The target is the S-adenosylmethionine decarboxylase proenzyme from Bacillota, the precursor of an enzyme of polyamine synthesis. The binding site centres on an exposed helix and the loop and strand that follow it, a surface where hydrophobic side chains sit among charged ones.

Target sequence: MKLTGKHLLVDMYGCSFKTLDDLALIKEAMLTAIADANMTLLNFSYQKIEPQGLAACALLAESHLSIHTYPTLGYAAIDVYTSSDRSRPDKAISVLKTFLKPEKVKATTIKRGDFGSEKDMKPKIKVTSAPLRRVKNTGAKVLKLLSRNH

The starting design is a 93-residue minibinder: GIEPRDLARALRLAARYLDRRAGDRRRSRKRLRMPSSDGERIVTIIIVNNGEGIWVWIYDDEDGVPFEARFPDPYALIREARRAAREAAREAA

In silico complex, binder last:
Amino acid sequence: MKLTGKHLLVDMYGCSFKTLDDLALIKEAMLTAIADANMTLLNFSYQKIEPQGLAACALLAESHLSIHTYPTLGYAAIDVYTSSDRSRPDKAISVLKTFLKPEKVKATTIKRGDFGSEKDMKPKIKVTSAPLRRVKNTGAKVLKLLSRNH
Amino acid sequence: GIEPRDLARALRLAARYLDRRAGDRRRSRKRLRMPSSDGERIVTIIIVNNGEGIWVWIYDDEDGVPFEARFPDPYALIREARRAAREAAREAA
Repeated sequence: MKLTGKHLLVDMYGCSFKTLDDLALIKEAMLTAIADANMTLLNFSYQKIEPQGLAACALLAESHLSIHTYPTLGYAAIDVYTSSDRSRPDKAISVLKTFLKPEKVKATTIKRGDFGSEKDMKPKIKVTSAPLRRVKNTGAKVLKLLSRNH
Repeated sequence: GIEPRDLARALRLAARYLDRRAGDRRRSRKRLRMPSSDGERIVTIIIVNNGEGIWVWIYDDEDGVPFEARFPDPYALIREARRAAREAAREAA
């Protein structure tokens, strides 16, 4: 068994100052990208950077997605990692391009967790249990989640 | 956070939007102005059909804590929105 992750490092150039300094827009863009990429959000953190710009990071069950914006430079640094073959990190980037409208995009893809042999993958302790998931993809669970969601 | 009644209303509005546009829209964003003790607050609803299901994000701009709901298809969302509306009406009585 091999665990193979995909890590996209993306630079977006030529974005407008207003777009990159707009926290509400960046939040909408990231949430939309996560949904379109078939990813599961666990936690979302953000911070405005004085005097302008912001950093945002989404902790995902399969990975993470982060963005740092530099409005005076028209530049955004974006980082997305996933270890799930159901996730579509390229779609997340495509969505972000739609919101940020860069003039130029550079992307680098790196493979992670590629062990050369079976010995490289032996665990120190065999673990067979998984944490209980708190979010389920059924309509009946929506009301229960509403009363407990944070 | 968003009160259950307001969230049920947001889901119902999301379902109506999908019902009018089912089959065409991959992404939609709606904003609701809701009464609060401080005047009005804005609840944002993001709906994404990514080909494997319907994702719904609902959040209050002031809180910033998003709520996520997933449905296998638009009809599942509509059914749950109707159930939520009935439950909210029962609790308000």

All structures and binding effects described here are computed, and none has been measured.

At the start, the binder lays its sheet across the target helix. Binder I46, V48, W55, W57 and Y59 cover the area around target L31 and A35, while binder R27 and R29 form salt bridges with target D36 and E28. Each mutant is compared with the parent sequence, meaning the best design up to that point, and every change is in the binder.

What happens when L11A, in the first helix, is paired with Y59Q, in the third strand?

Prediction: The mutant ranks worse. In the parent sequence, L11 only grazes target V142, while Y59 lies against target K27 and L31. The mutant cannot be placed reliably on the target. Glutamine may cover that patch less well than an aromatic ring, though the two changes cannot be judged separately.

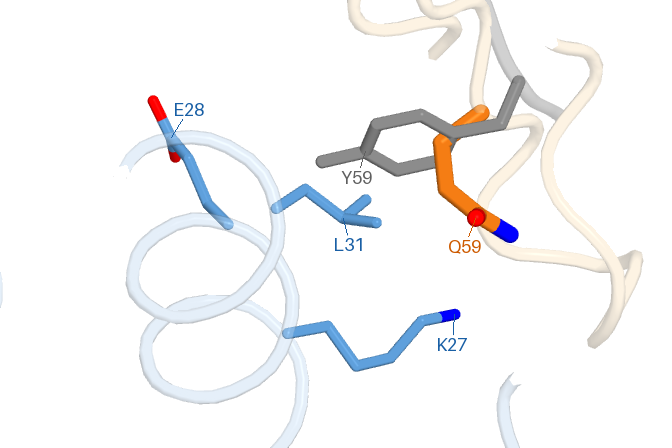
Y59Q is shown with the old side chain in gray, the new one in orange, and target K27, E28 and L31 in blue. These views use one predicted model apiece and draw its polar contacts as dashes; a bond that most other predictions lack is treated as absent in the text.

How does the binder fare with L7M and R70M?

Prediction: It is predicted to bind more weakly. Binder L7, in the first helix, contacts target L146, and R70, in the fourth strand, hydrogen-bonds to target T40 and the backbone of M39. Methionine has much of arginine's reach but cannot donate those bonds. That is one possible cause, as the mutant's binding geometry is uncertain.

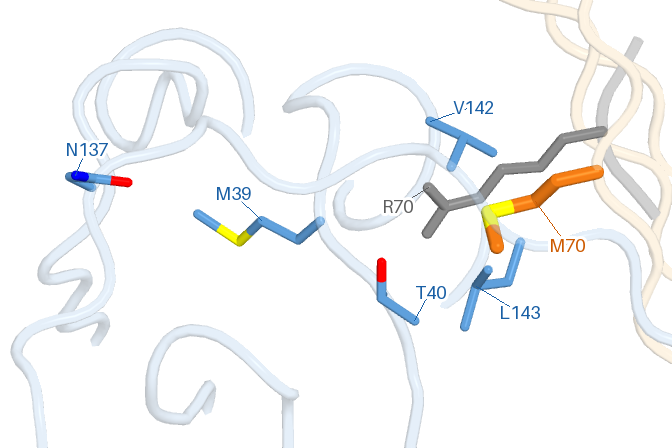
R70M appears with target M39, T40, N137, V142 and L143.

What does P66T do on its own?

Prediction: Predicted binding is weaker. Binder P66 sits in the loop between the third and fourth strands and rests against target L31. With threonine there, no dependable complex emerges. Proline offers both a nonpolar ring and a restricted backbone, and either may help seat this loop.

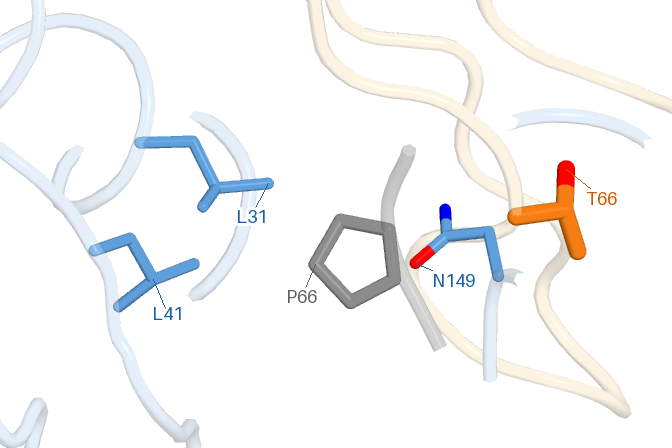
P66T is overlaid on the parent's pose, beside target L31, L41 and N149.

What about two glutamates, D60E in that same loop and F71E in the fourth strand?

Prediction: This mutant ranks better and becomes the parent sequence. Position 60 has no persistent target contact before or after, and position 71 gives up its hydrophobic contact with target V142. The binder shifts, so that its R31 replaces R29 as the salt-bridge partner of target E28, and its R27 leaves target T32 to hydrogen-bond with the backbone of D36. Since neither glutamate holds the target, the benefit appears indirect.

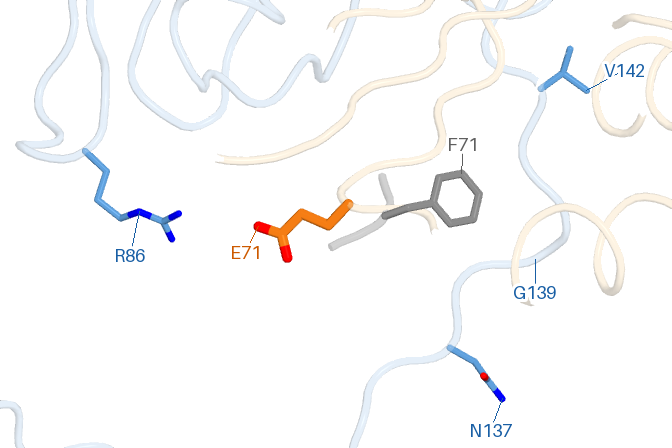
F71E is drawn with target R86, N137, G139 and V142.

Where do I46H and E52Y leave the design?

Prediction: It ranks far worse. Binder I46, in the second strand, leans on target E28, and the binder's loop residue E52 forms a salt bridge with target R88. The mutant has no well-defined placement. A polar ring within the interface and the loss of a charge pair are both plausible costs.

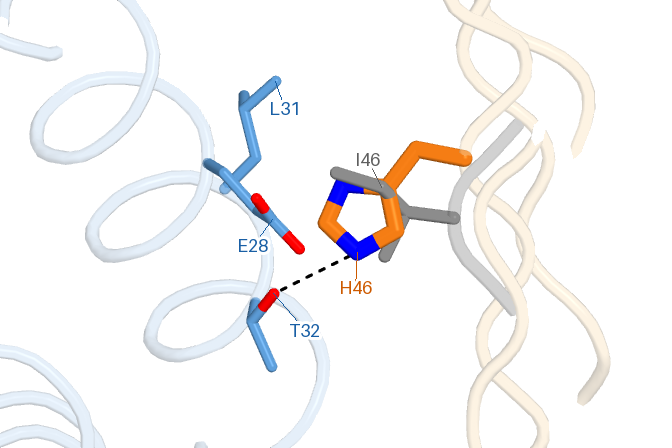
I46H is shown near target E28, L31 and T32.

What follows from combining E62N with R70D?

Prediction: Predicted binding is much weaker. In the parent sequence, loop residue E62 contacts target L23 and Y46, with a backbone hydrogen bond to the latter, and R70 hydrogen-bonds to target T40. Both replacements are shorter, and aspartate also reverses the charge at position 70. They may fail to reach these partners, but the modelled complex is too uncertain to tell.

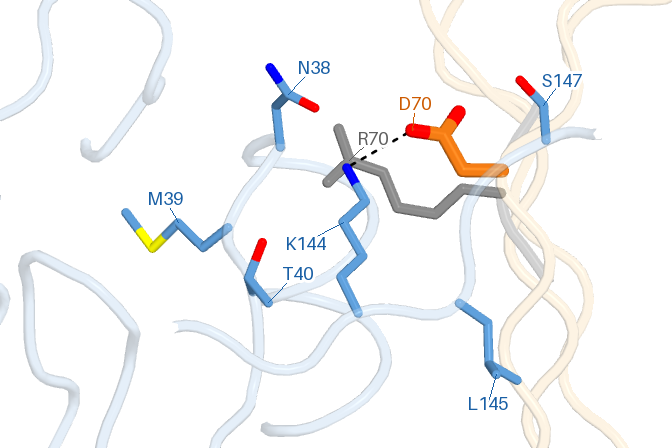
R70D appears with target N38, M39, T40, K144, L145 and S147.

And if R70L is the only change?

Prediction: The mutant is inferior by the score. The hydrogen bond to target T40 disappears and leucine finds no lasting contact in its place, although binder P66 picks up target K27. This target loop presents polar side chains and backbone carbonyls, which probably suit arginine better than a hydrocarbon.

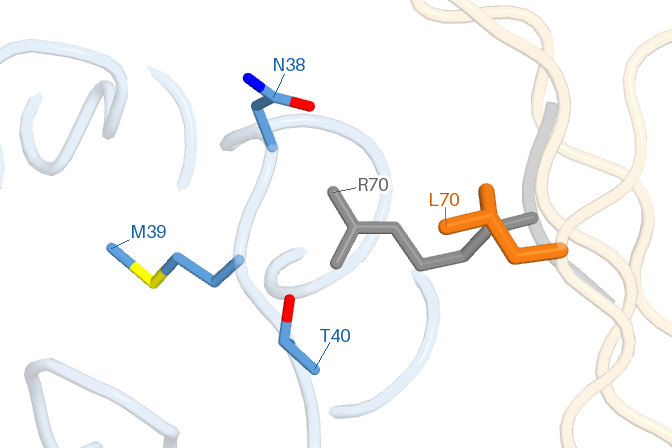
R70L is shown beside target N38, M39 and T40.

What is the effect of R31K in the first strand together with N49E in the second?

Prediction: The pair ranks far worse. Binder R31 lies along target E28 and forms a salt bridge with it, whereas N49 only brushes target D36. The mutant's position on the target is unresolved. Lysine keeps the charge but changes its geometry, and the new glutamate might be repelled by D36, so either could contribute.

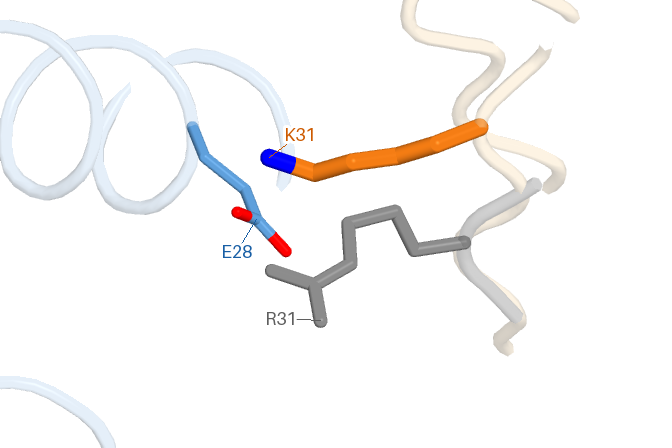
R31K is overlaid on the parent's pose, with target E28.

How does the loop after the third strand respond to D61T?

Prediction: The mutant is predicted to bind more tightly, and D61T joins the parent sequence. The aspartate hardly meets target K27. Threonine settles against target L23 and A24 and makes a backbone hydrogen bond to K27. Elsewhere, binder V65 gains contact with target N43, while binder R70 loses its bond to target T40. A small, neutral side chain with a methyl group likely fits this nonpolar end of the helix better than a carboxylate.

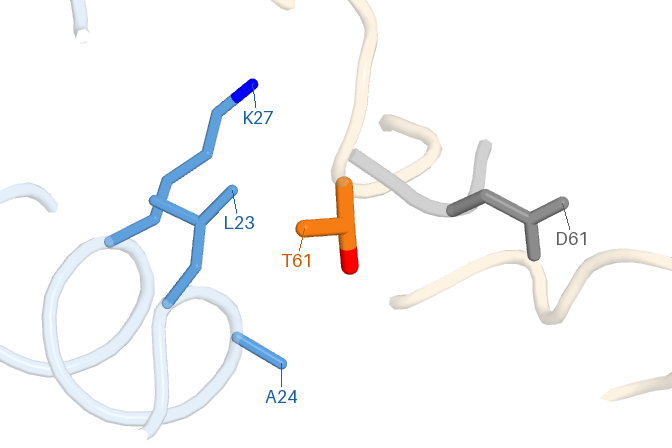
D61T is drawn with target L23, A24 and K27.

What if E60D restores the original aspartate next door?

Prediction: The design ranks far worse. E60 has only marginal contact with target K27, and D60 actually gains a backbone hydrogen bond to it. However, binder T61 loses its own bond to that lysine, and binder V65 separates from target N43. Glutamate's extra methylene seems to matter through the shape of the loop.

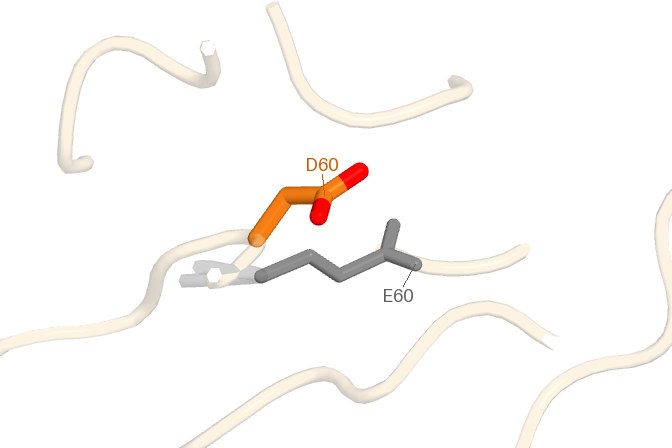
E60D is shown with no target residue close enough to draw.

What comes of R29P and G64A together?

Prediction: Binding is predicted to be much weaker. Binder R29, in the first strand, contacts target T32, and G64, in the loop, skims target K27 and F44. No convincing bound arrangement is found for the mutant. Both changes could strain the backbone, since proline lacks the amide hydrogen used in strand pairing and alanine disfavors some turns open to glycine.

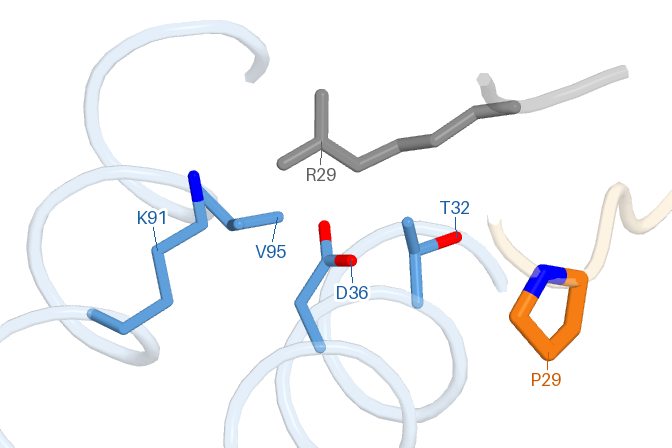
R29P is overlaid on the parent's pose, near target T32, D36, K91 and V95.

How does the single change R70S compare?

Prediction: It is far inferior by the score. In the current parent sequence, R70 hydrogen-bonds to target N38, and with serine the binder's placement becomes unreliable. Serine can form hydrogen bonds too, so this result and the leucine one suggest that the position needs reach as well as polarity, and perhaps positive charge.

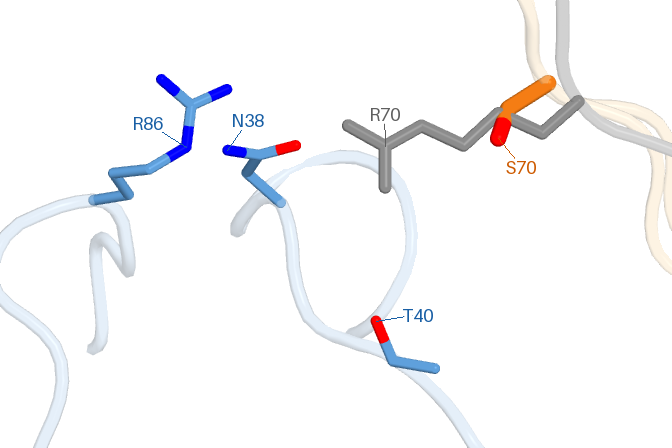
R70S is overlaid on the parent's pose, with target N38, T40 and R86.

What do the neighbouring loop changes D63P and G64D do?

Prediction: The mutant ranks far worse. Binder D63 makes a backbone hydrogen bond to target K27, and G64 lightly contacts target K27 and F44. The new contacts cannot be read with confidence. Adding proline while removing glycine may reshape the turn that presents the binder's backbone to the lysine.

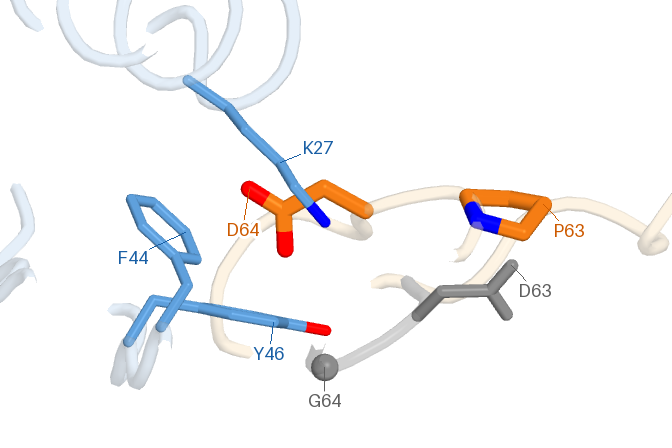
D63P and G64D are overlaid on the parent's pose, beside target K27, F44 and Y46.

What happens when R31A accompanies E60D?

Prediction: Predicted binding is weaker. Alanine loses the salt bridge to target E28 and keeps only a slight contact. Position 60 stays at the fringe of target K27, while binder T61 loses its contact with target L23 and its bond to K27. E60D alone causes a larger drop, so this result cannot be pinned on the missing salt bridge.

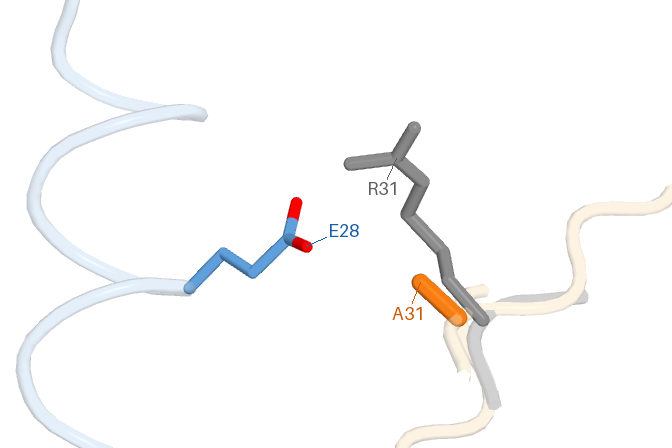
R31A is shown with target E28, the old binder laid onto the new pose.

How do W57L and Y59M, both in the third strand, affect the design?

Prediction: It is predicted to bind far more weakly. Binder W57 covers target L31 and L41 and hydrogen-bonds to the L31 backbone, while Y59 lies over target K27 and L31. The replacements remain hydrophobic, yet the mutant has no trustworthy fit. Removing both rings at once may leave too little matching surface against the helix.

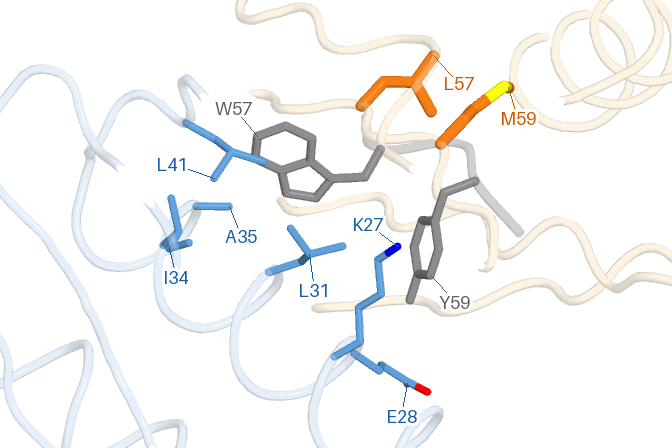
W57L and Y59M are overlaid on the parent's pose, with target K27, E28, L31, I34, A35 and L41.

What about I46L with E52D?

Prediction: The ranking is about the same, and the parent sequence is kept. Leucine contacts target E28 as isoleucine does. Binder E52 has a hydrogen bond to target N38 and a salt bridge to R86, whereas D52 pairs with target R88. Binder E60 also gains a backbone hydrogen bond to target K27. Preserving the chemistry at both positions appears to be enough, helped by a choice of nearby arginines.

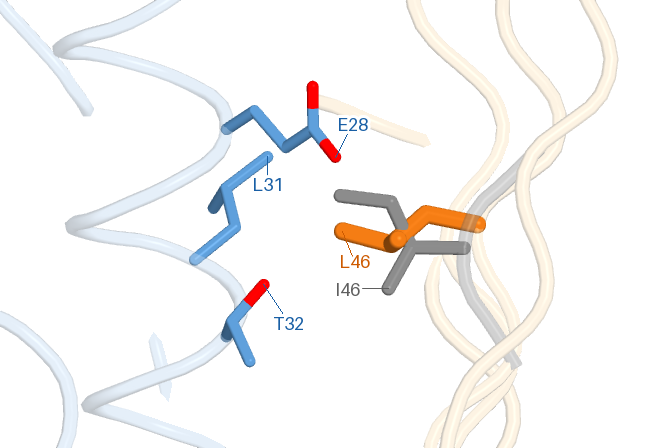
I46L appears beside target E28, L31 and T32.

What results from W55L in the third strand and T61W in the loop?

Prediction: This mutant ranks far worse. Binder W55 spans target A35, N38 and M39, and leucine retains only A35. W61 keeps none of threonine's contacts with target L23, A24 and K27, perhaps because it is too bulky for that spot. New contacts from binder E62 to target Y46, and from binder R70 to target M39 and T40, do not compensate.

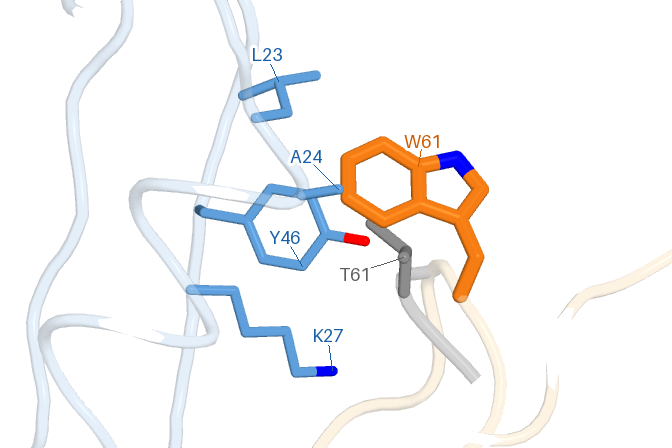
T61W is drawn with target L23, A24, K27 and Y46.

How does the third strand fare with W55T and W57I?

Prediction: Predicted binding is stronger, and both changes enter the parent sequence. T55 keeps target A35 but gives up N38 and M39, and I57 keeps target L31 but loses the hydrogen bond and L41. Binder P66 gains target F44, binder E60 gains a backbone bond to target K27, and binder N50 moves its hydrogen bond from the backbone of target A35 to that of D36. Binder V65 loses target N43.

The contacts alone do not explain the gain. Threonine and isoleucine are beta-branched and favor strands, and their smaller size may let the sheet settle differently. Neither change is tested alone.

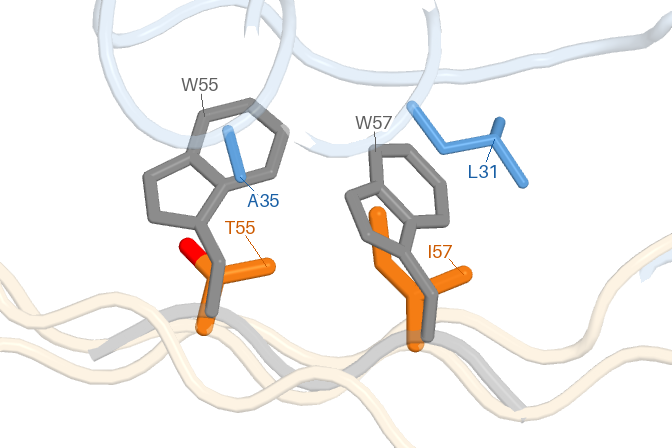
W55T and W57I are shown with target L31 and A35, the old binder laid onto the new pose.

The best design overall carries W55T, W57I, D60E, D61T and F71E, and it ranks far better than the start, with a confidently predicted interface.

Final sequence: GIEPRDLARALRLAARYLDRRAGDRRRSRKRLRMPSSDGERIVTIIIVNNGEGITVIIYETEDGVPFEAREPDPYALIREARRAAREAAREAA

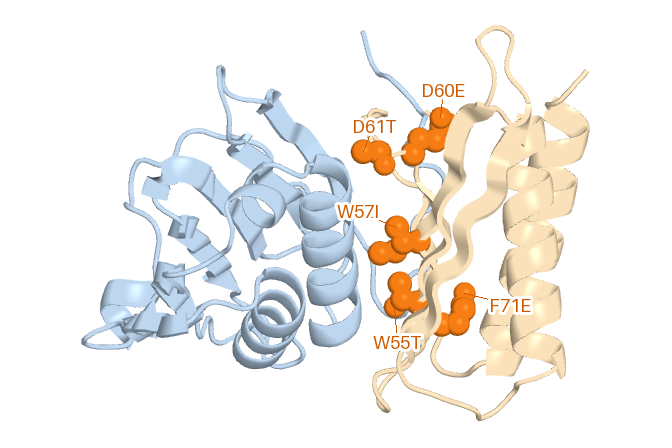
The final complex has the target in pale blue and the binder in pale orange, with side chains that differ from the start as orange spheres.

For this target, the predictions favor a sheet that covers target L31 and A35 with a mostly nonpolar face, supplied by binder V48, T55, I57 and Y59 and extended by P66 in the loop. Compact, branched residues at 55 and 57 rank above two tryptophans when introduced together. Position 46 accepts isoleucine or leucine. Around this core, the favored design sets arginines 29 and 31 against target E28, an acid at 52 near target R86 and R88, and a long hydrogen-bond donor, R70, beside target N38 and M39.

The predictions are also sensitive to the binder loop that offers its backbone to target K27. They favor glutamate over aspartate at 60, and a small, neutral threonine at 61 against target L23 and A24. Single changes argue against replacing P66 with threonine, or R70 with a short or nonpolar residue. Paired changes give less certain warnings against losing Y59 or G64, adding proline at 29 or 63, and putting a bulky ring at 61.